Review of a minibinder against a cupin domain protein

The target was the cupin type-2 domain-containing protein from Amycolatopsis decaplanina.

Target sequence: MGTITVPAHQFVAEHYHPYSDEFLFLVDGAITLRTGDDSMELNAGEAVMIPRGHRHRFDNLSDVDAFGVFHICPLAPRPEIGHVETEPVPFPDAAPPRVGGSR

Starting binder sequence: GLLEFYNRLKKIINEVFDKDNEDSSRERSILFLILILPYLFEKKRKKEKDKKVSKVEVRFRIIFIDKKGKRRSFYFILTLDDDGEVEVEQIEN

Modelled complex:
Amino acid sequence: MGTITVPAHQFVAEHYHPYSDEFLFLVDGAITLRTGDDSMELNAGEAVMIPRGHRHRFDNLSDVDAFGVFHICPLAPRPEIGHVETEPVPFPDAAPPRVGGSR
Amino acid sequence: GLLEFYNRLKKIINEVFDKDNEDSSRERSILFLILILPYLFEKKRKKEKDKKVSKVEVRFRIIFIDKKGKRRSFYFILTLDDDGEVEVEQIEN
């Protein structure tokens, strides 16, 4: 249960949740969801469900911020093992989520 | 009704996700999705402010990523009537 803002031209790096399914409902803006070699656009008013263990990345390729609400369930036994980064965003830096990249 | 919508989403999850990992958390995720419906209906009412309609109809798209990593899109028409009942129609993809 939480909210996320992905500023224009930023992203959430590829990751997965070993214990949890993820639900994301987009309130404003648009994101490009990448799963493996596939990509798709998720627009405001739409939702996606991503099963546990499945790698995904969110890109905001637009000029406006994207804002959504998300639900991750069930929770991992410990927070530090509930989110696994799978591309070069430093794992040692902090607990996710990390919204970033170049500005 | 809403029970029908819940049951359709549950069937989709059972077909799309790995059944061996099914647990009550997926039911909670479906309930979270249903809690979004008032927002969708209210947003639609605001866009139709000059219309005097007794029913509010929204088109809702939800995407599931299946166990092979492929996307599965499902489309619904949801209608809220004067009695507060939600009618559900799943439409083509």

All structures and binding outcomes described here were computed, not measured.

The first candidate made the changes S25E and K49E in the starting binder, and predicted binding was about the same. Binder position 25, in the second helix, lay against target C73 and P74 as either serine or glutamate, while loop position 49 had no steady target contact with either charge. The starting design remained the template, the best design so far and the basis for the next candidate.

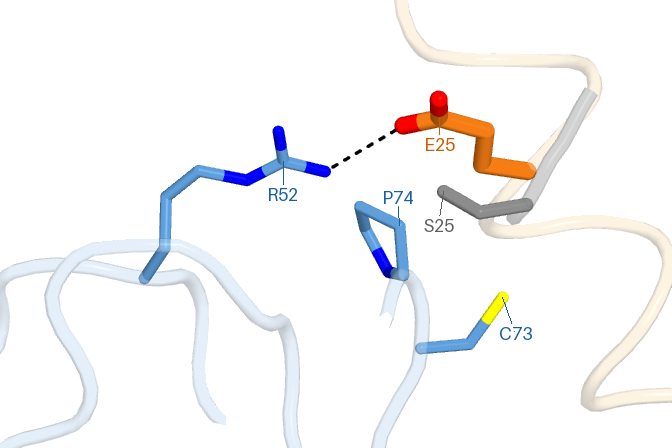
S25E near target R52, C73 and P74, with the old side chain in gray, the new one in orange and target residues in blue. The close-ups each come from a single predicted structure, whose polar contacts are dashed; the text counts only contacts that most of the models share.

L40M with F60L left predicted affinity essentially unchanged, and the template was kept. Binder M40 covered target F25 as the leucine had. In the binder's first strand, F60 had rested on target F25 and A47, whereas L60 only grazed target G45. The contacts did not explain why this loss was tolerated.

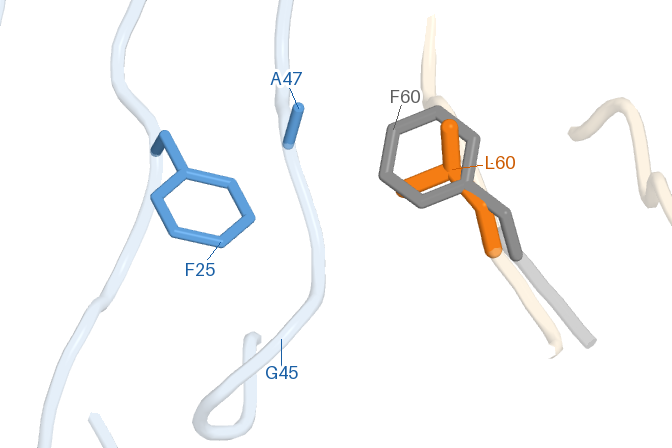
F60L with target F25, G45 and A47.

When L33M was paired with L40F, predicted binding was weaker. Binder position 33 still met target F23, and F40 reached target V27 as well as F25. However, binder I13 and F17 came away from target M49, and binder I36 from target F23. The longer or bulkier side chains may have disturbed the neighboring hydrophobic fit, and neither was retained.

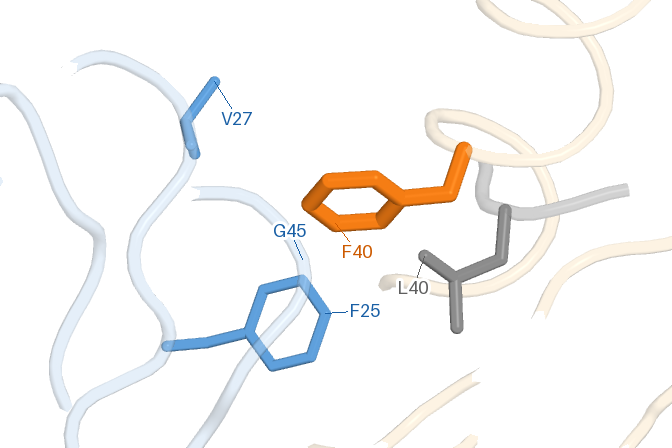
L40F beside target F25, V27 and G45.

The next candidate carried N21R and S25D, and predicted affinity rose. Binder N21 had only brushed target R52. The arginine lay along that residue, despite their like charges, and formed a salt bridge with target D21. Binder R26 gave up its own bridge to D21, along with its proximity to R52. Binder D25 kept the contacts with target C73 and P74, and its negative charge may have eased the clustering of arginines. Both changes entered the template.

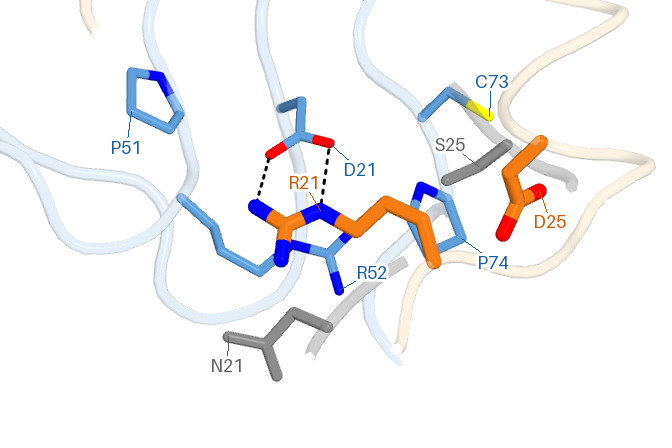
N21R and S25D among target D21, P51, R52, C73 and P74.

For F17Q with I36G, the predicted effect was negative. Binder F17 had covered target M49 and P51, but the polar glutamine scarcely reached M49. Binder I36 had leaned on target F25, a contact that glycine all but lost. Both changes removed hydrophobic surface, and glycine also tends to loosen a helix, so either could have been responsible.

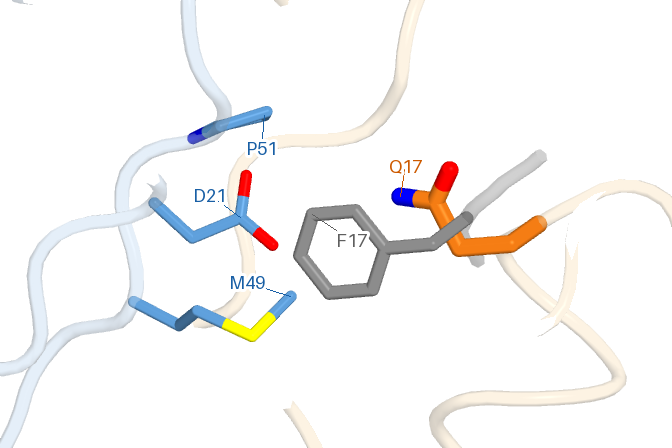
F17Q with target D21, M49 and P51.

With D25N and S29A, predicted affinity fell. Both binder positions kept their partners, target C73 and P74 for position 25 and target F23 for position 29. The salt bridge to target D21, however, passed from binder R21 back to R26. This suggested that an acidic residue at 25 supported the R21 arrangement, although the alanine's part could not be separated out.

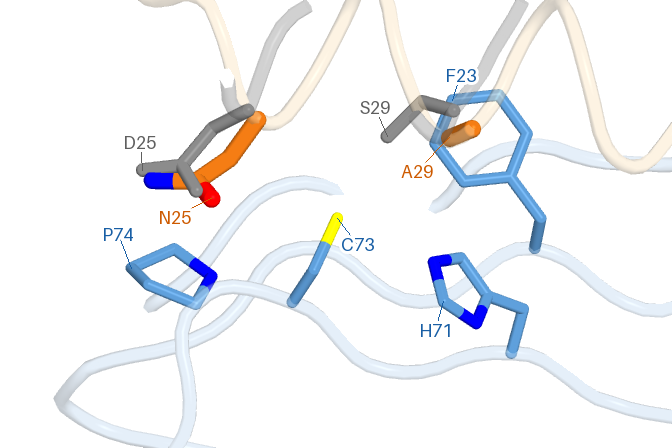
D25N and S29A near target F23, H71, C73 and P74.

Combining F32H and I65E made predicted binding far weaker, and the binder adopted a different pose. Binder F32 had nestled among target M1, F23, V69, F70 and H71; histidine instead hydrogen-bonded to H71 and touched C73. Binder I65 had contacted target V48 and P51 and paired with the M49 backbone, all of which glutamate exchanged for a hydrogen bond and contact with target H54. Polar groups probably undermined the hydrophobic anchoring of helix and strand at once.

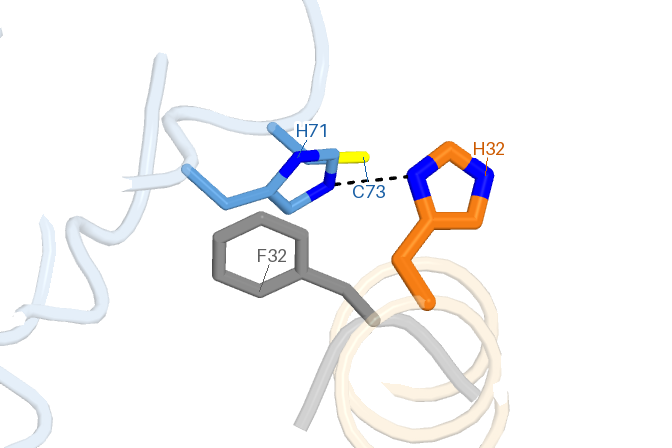
F32H with target H71 and C73, the old binder superimposed on the new pose.

E22K and R71Y together had a positive predicted effect. Binder position 22 made no lasting target contact before or after. In the binder's second strand, R71 had touched target M40 and hydrogen-bonded to the S39 backbone. Tyrosine spread across target T35, D38, S39 and M40 and hydrogen-bonded to T35. A ring with a polar tip seemed well suited to this mixed surface and was the likelier contributor, though it was not tested alone. This candidate became the template.

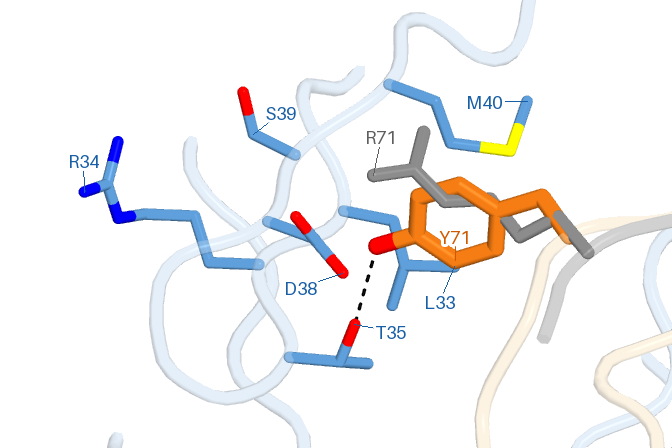
R71Y against target L33, R34, T35, D38, S39 and M40.

A candidate with S29Q and I63V showed weaker predicted binding. Binder residue 29 shifted from target F23 to C73, and binder F32 lost contact with target F25. Binder V63 preserved the isoleucine's contacts with target M40 and V48 and its backbone hydrogen bonds to A47 and M49. The larger visible disturbance was therefore in the helix, though that did not establish the cause.

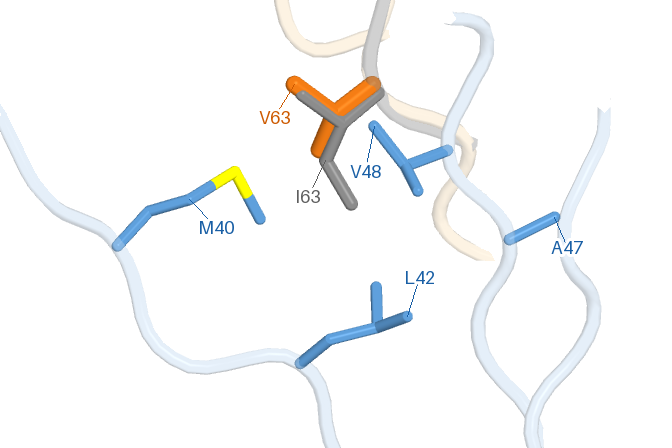
I63V with target M40, L42, A47 and V48.

After F17M and R21L were introduced, predicted affinity fell. In the template, binder F17 touched target D21, F23 and M49, while methionine touched M49 and P51. Binder L21 stayed against target R52 but could not form the salt bridge to target D21. A new bridge from binder D25 to target R52 apparently did not make up for losing the arginine, the aromatic ring or both.

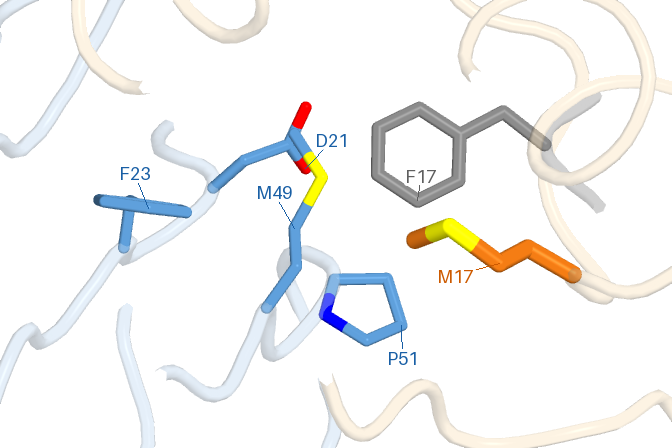
F17M near target D21, F23, M49 and P51.

L33V with I63V gave stronger predicted binding. Both valines kept the existing partners: target F23 for binder position 33, and target M40, V48 and the paired backbone for position 63. Elsewhere, binder F17, R21 and R28 gained contact with target P51, D21 and H71, respectively, while binder S29 and F32 lost some contacts. Since I63V had also appeared in a candidate with weaker predicted binding, the smaller residue at 33 may have been what helped, perhaps by letting the helix settle differently. Both valines joined the template.

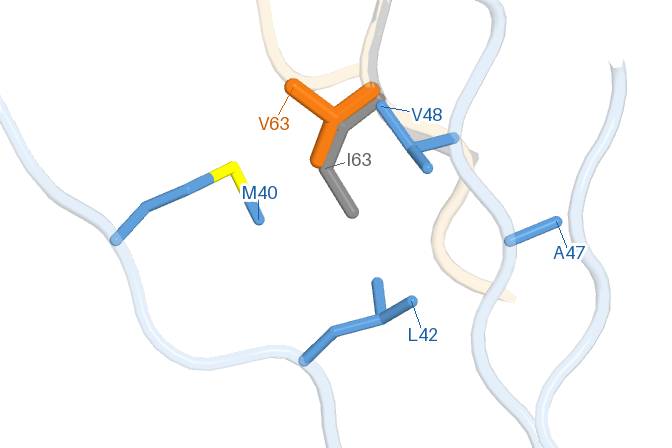
I63V beside target M40, L42, A47 and V48.

The predicted effect of R28S with D66S was negative. Binder R28 had stretched over target H71 and C73, whereas serine offered only a hydrogen bond to H71. Binder position 66 stayed at the margin, skimming target H54 as aspartate and P51 and H54 as serine. Lost arginine packing was one possible cause, and an effect of D66S on the binder's own structure was another.

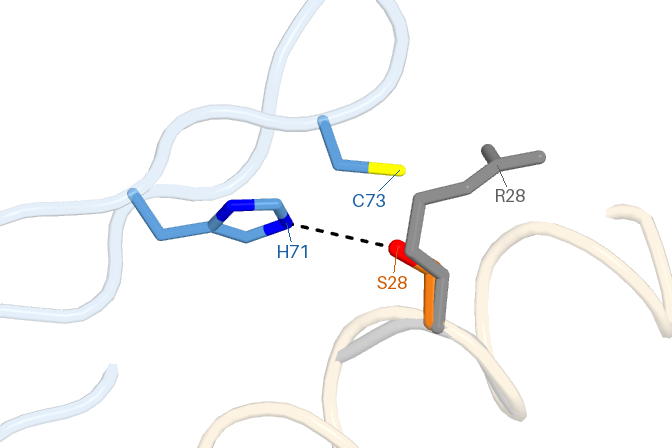
R28S with target H71 and C73.

S29Q was then combined with I36A, and predicted affinity fell. Binder S29 had made only glancing contact with target M49 and C73; glutamine engaged both and hydrogen-bonded to the backbone of target D21. Binder I36 had spanned target F23 and F25, but alanine reached only F25. As with the earlier glycine, a small residue at 36 probably left these aromatic rings poorly covered.

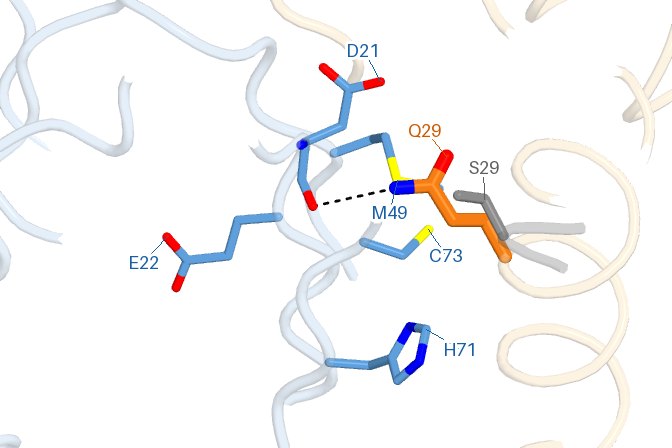
S29Q among target D21, E22, M49, H71 and C73.

Pairing S29Q with F64L resulted in weaker predicted binding. In place of the serine's slight contacts, binder Q29 hydrogen-bonded to target D21 and rested against C73. Binder position 64 met target M49 as either phenylalanine or leucine. The contacts offered no clear explanation, although the ring may have filled the space beside M49 or supported the binder's core more fully.

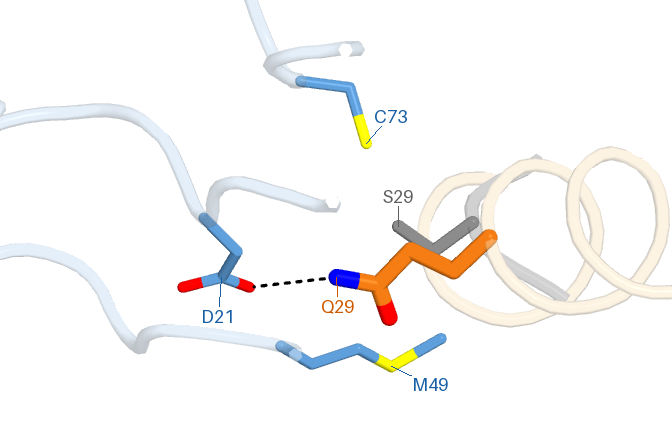
S29Q near target D21, M49 and C73.

With F60M and Y71I, predicted affinity fell sharply. Binder M60 kept target F25 but lost A47. Binder I71 still covered the tyrosine's patch and also touched target L33, but it lost the hydrogen bonds to target T35 and S39, leaving a backbone bond to D38. Because leucine had been tolerated at 60 in an earlier template, removal of the tyrosine was the more plausible cause.

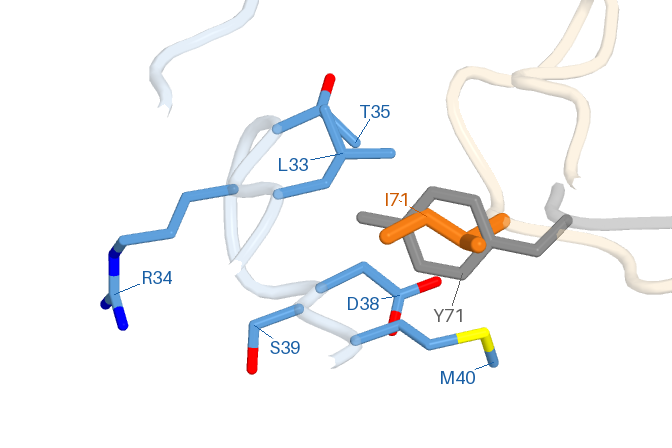
Y71I against target L33, R34, T35, D38, S39 and M40.

The candidate bearing I36A and K67P had weaker predicted binding. Alanine at binder position 36 again kept target F25 and lost F23. Binder K67 had had no steady partner, and P67 gained a backbone hydrogen bond to target H54. Meanwhile, binder R21 withdrew from target D21 and R52, and binder R26 took over the salt bridge. Both the thinner aromatic coverage and this exchange had accompanied earlier setbacks, so either may have mattered.

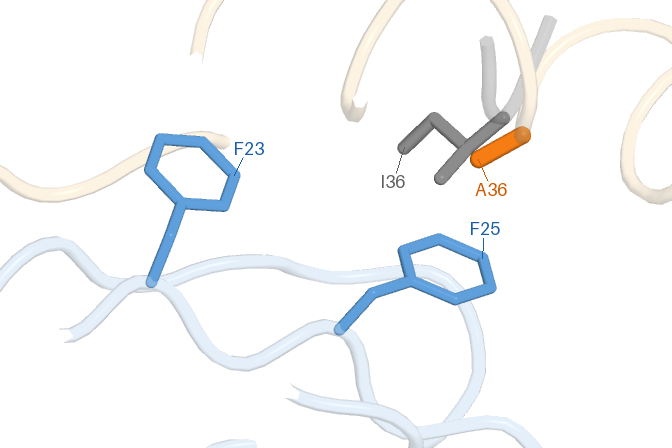
I36A with target F23 and F25.

R28S together with S29Q had a roughly neutral predicted effect, so the template stood. Binder S28 traded the arginine's packing against target H71 and C73 for a hydrogen bond to H71. Binder Q29 extended beyond the serine's reach to cover target M49, H71 and C73 and bond to the D21 backbone. The glutamine may have replaced what the arginine had supplied, which would explain why these changes fared better together than with other partners.

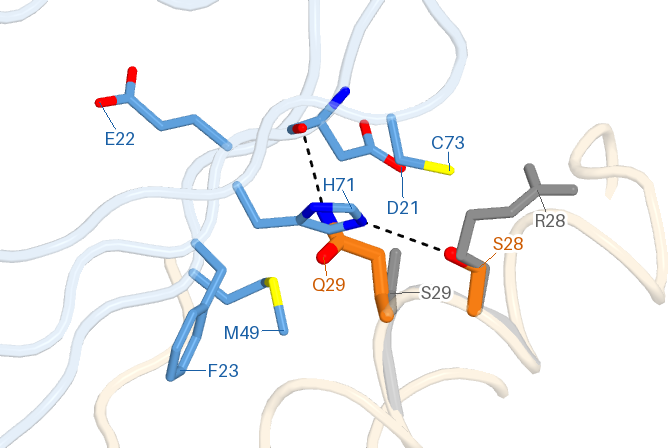
R28S and S29Q among target D21, E22, F23, M49, H71 and C73.

When R28S was accompanied by F64L, predicted binding was weaker. Binder S28 again held only a hydrogen bond to target H71, now without a neighboring glutamine to cover target C73. Binder L64 still touched target M49, as the phenylalanine had. Both candidates containing F64L lost predicted affinity, which hinted at a preference for the ring without isolating it.

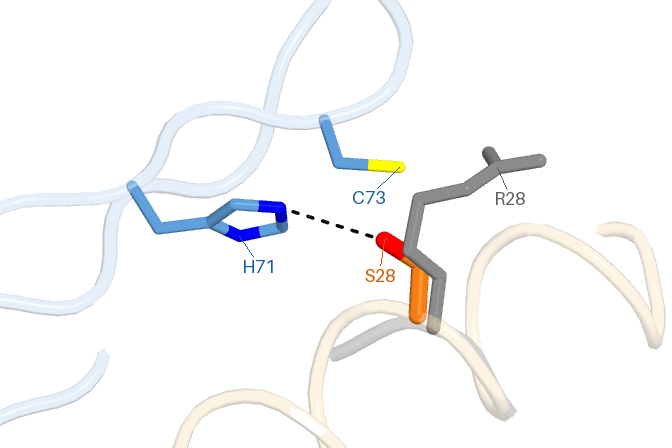
R28S beside target H71 and C73.

The best design overall was the template produced by L33V and I63V, which also carried N21R, E22K, S25D and R71Y. Its predicted binding was far stronger than that of the starting design, and its interface was modelled with confidence.

Final binder sequence: GLLEFYNRLKKIINEVFDKDRKDSDRERSILFVILILPYLFEKKRKKEKDKKVSKVEVRFRIVFIDKKGKYRSFYFILTLDDDGEVEVEQIEN

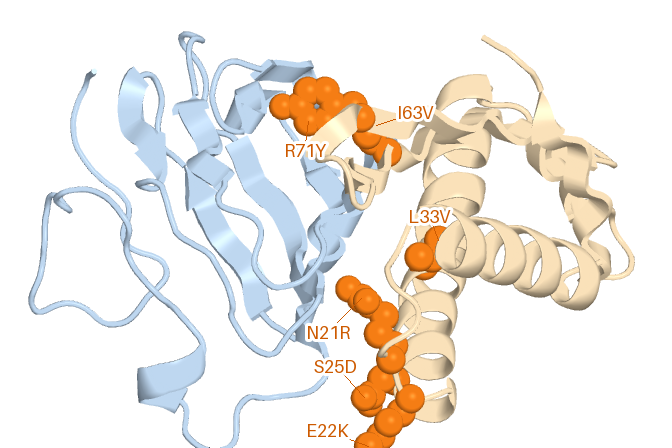
The whole final complex, with the target in pale blue, the binder in pale orange and side chains that differ from the start as orange spheres.

Overall, the predictions favored a binder that paired a strand with the target's backbone and laid a helix over its aromatic surface. Binder R61, V63 and I65 supplied the backbone hydrogen bonds to target A47 and M49, and R61 added a salt bridge to target E46. Hydrophobic side chains at binder positions 60 and 62 through 65 flanked this pairing. In the helix, F32, a compact V33, I36, Y39 and L40 covered target F23 and F25, while binder F17 covered target M49 and P51 from a loop.

Around that core, the predictions favored an arginine at binder position 21 to pair with target D21, an acidic residue at 25, and a long side chain at 28 or 29, though apparently not both, over target H71 and C73. Binder position 71 did best with tyrosine, which both covered and hydrogen-bonded to the patch around target T35, D38 and S39. They disfavored polar replacements at binder positions 17, 32 and 65, small residues at 36, larger residues at 33 and 40 together, leucine at 21 or 64, and isoleucine at 71. Because changes were always made in pairs, each single-position preference remained an inference.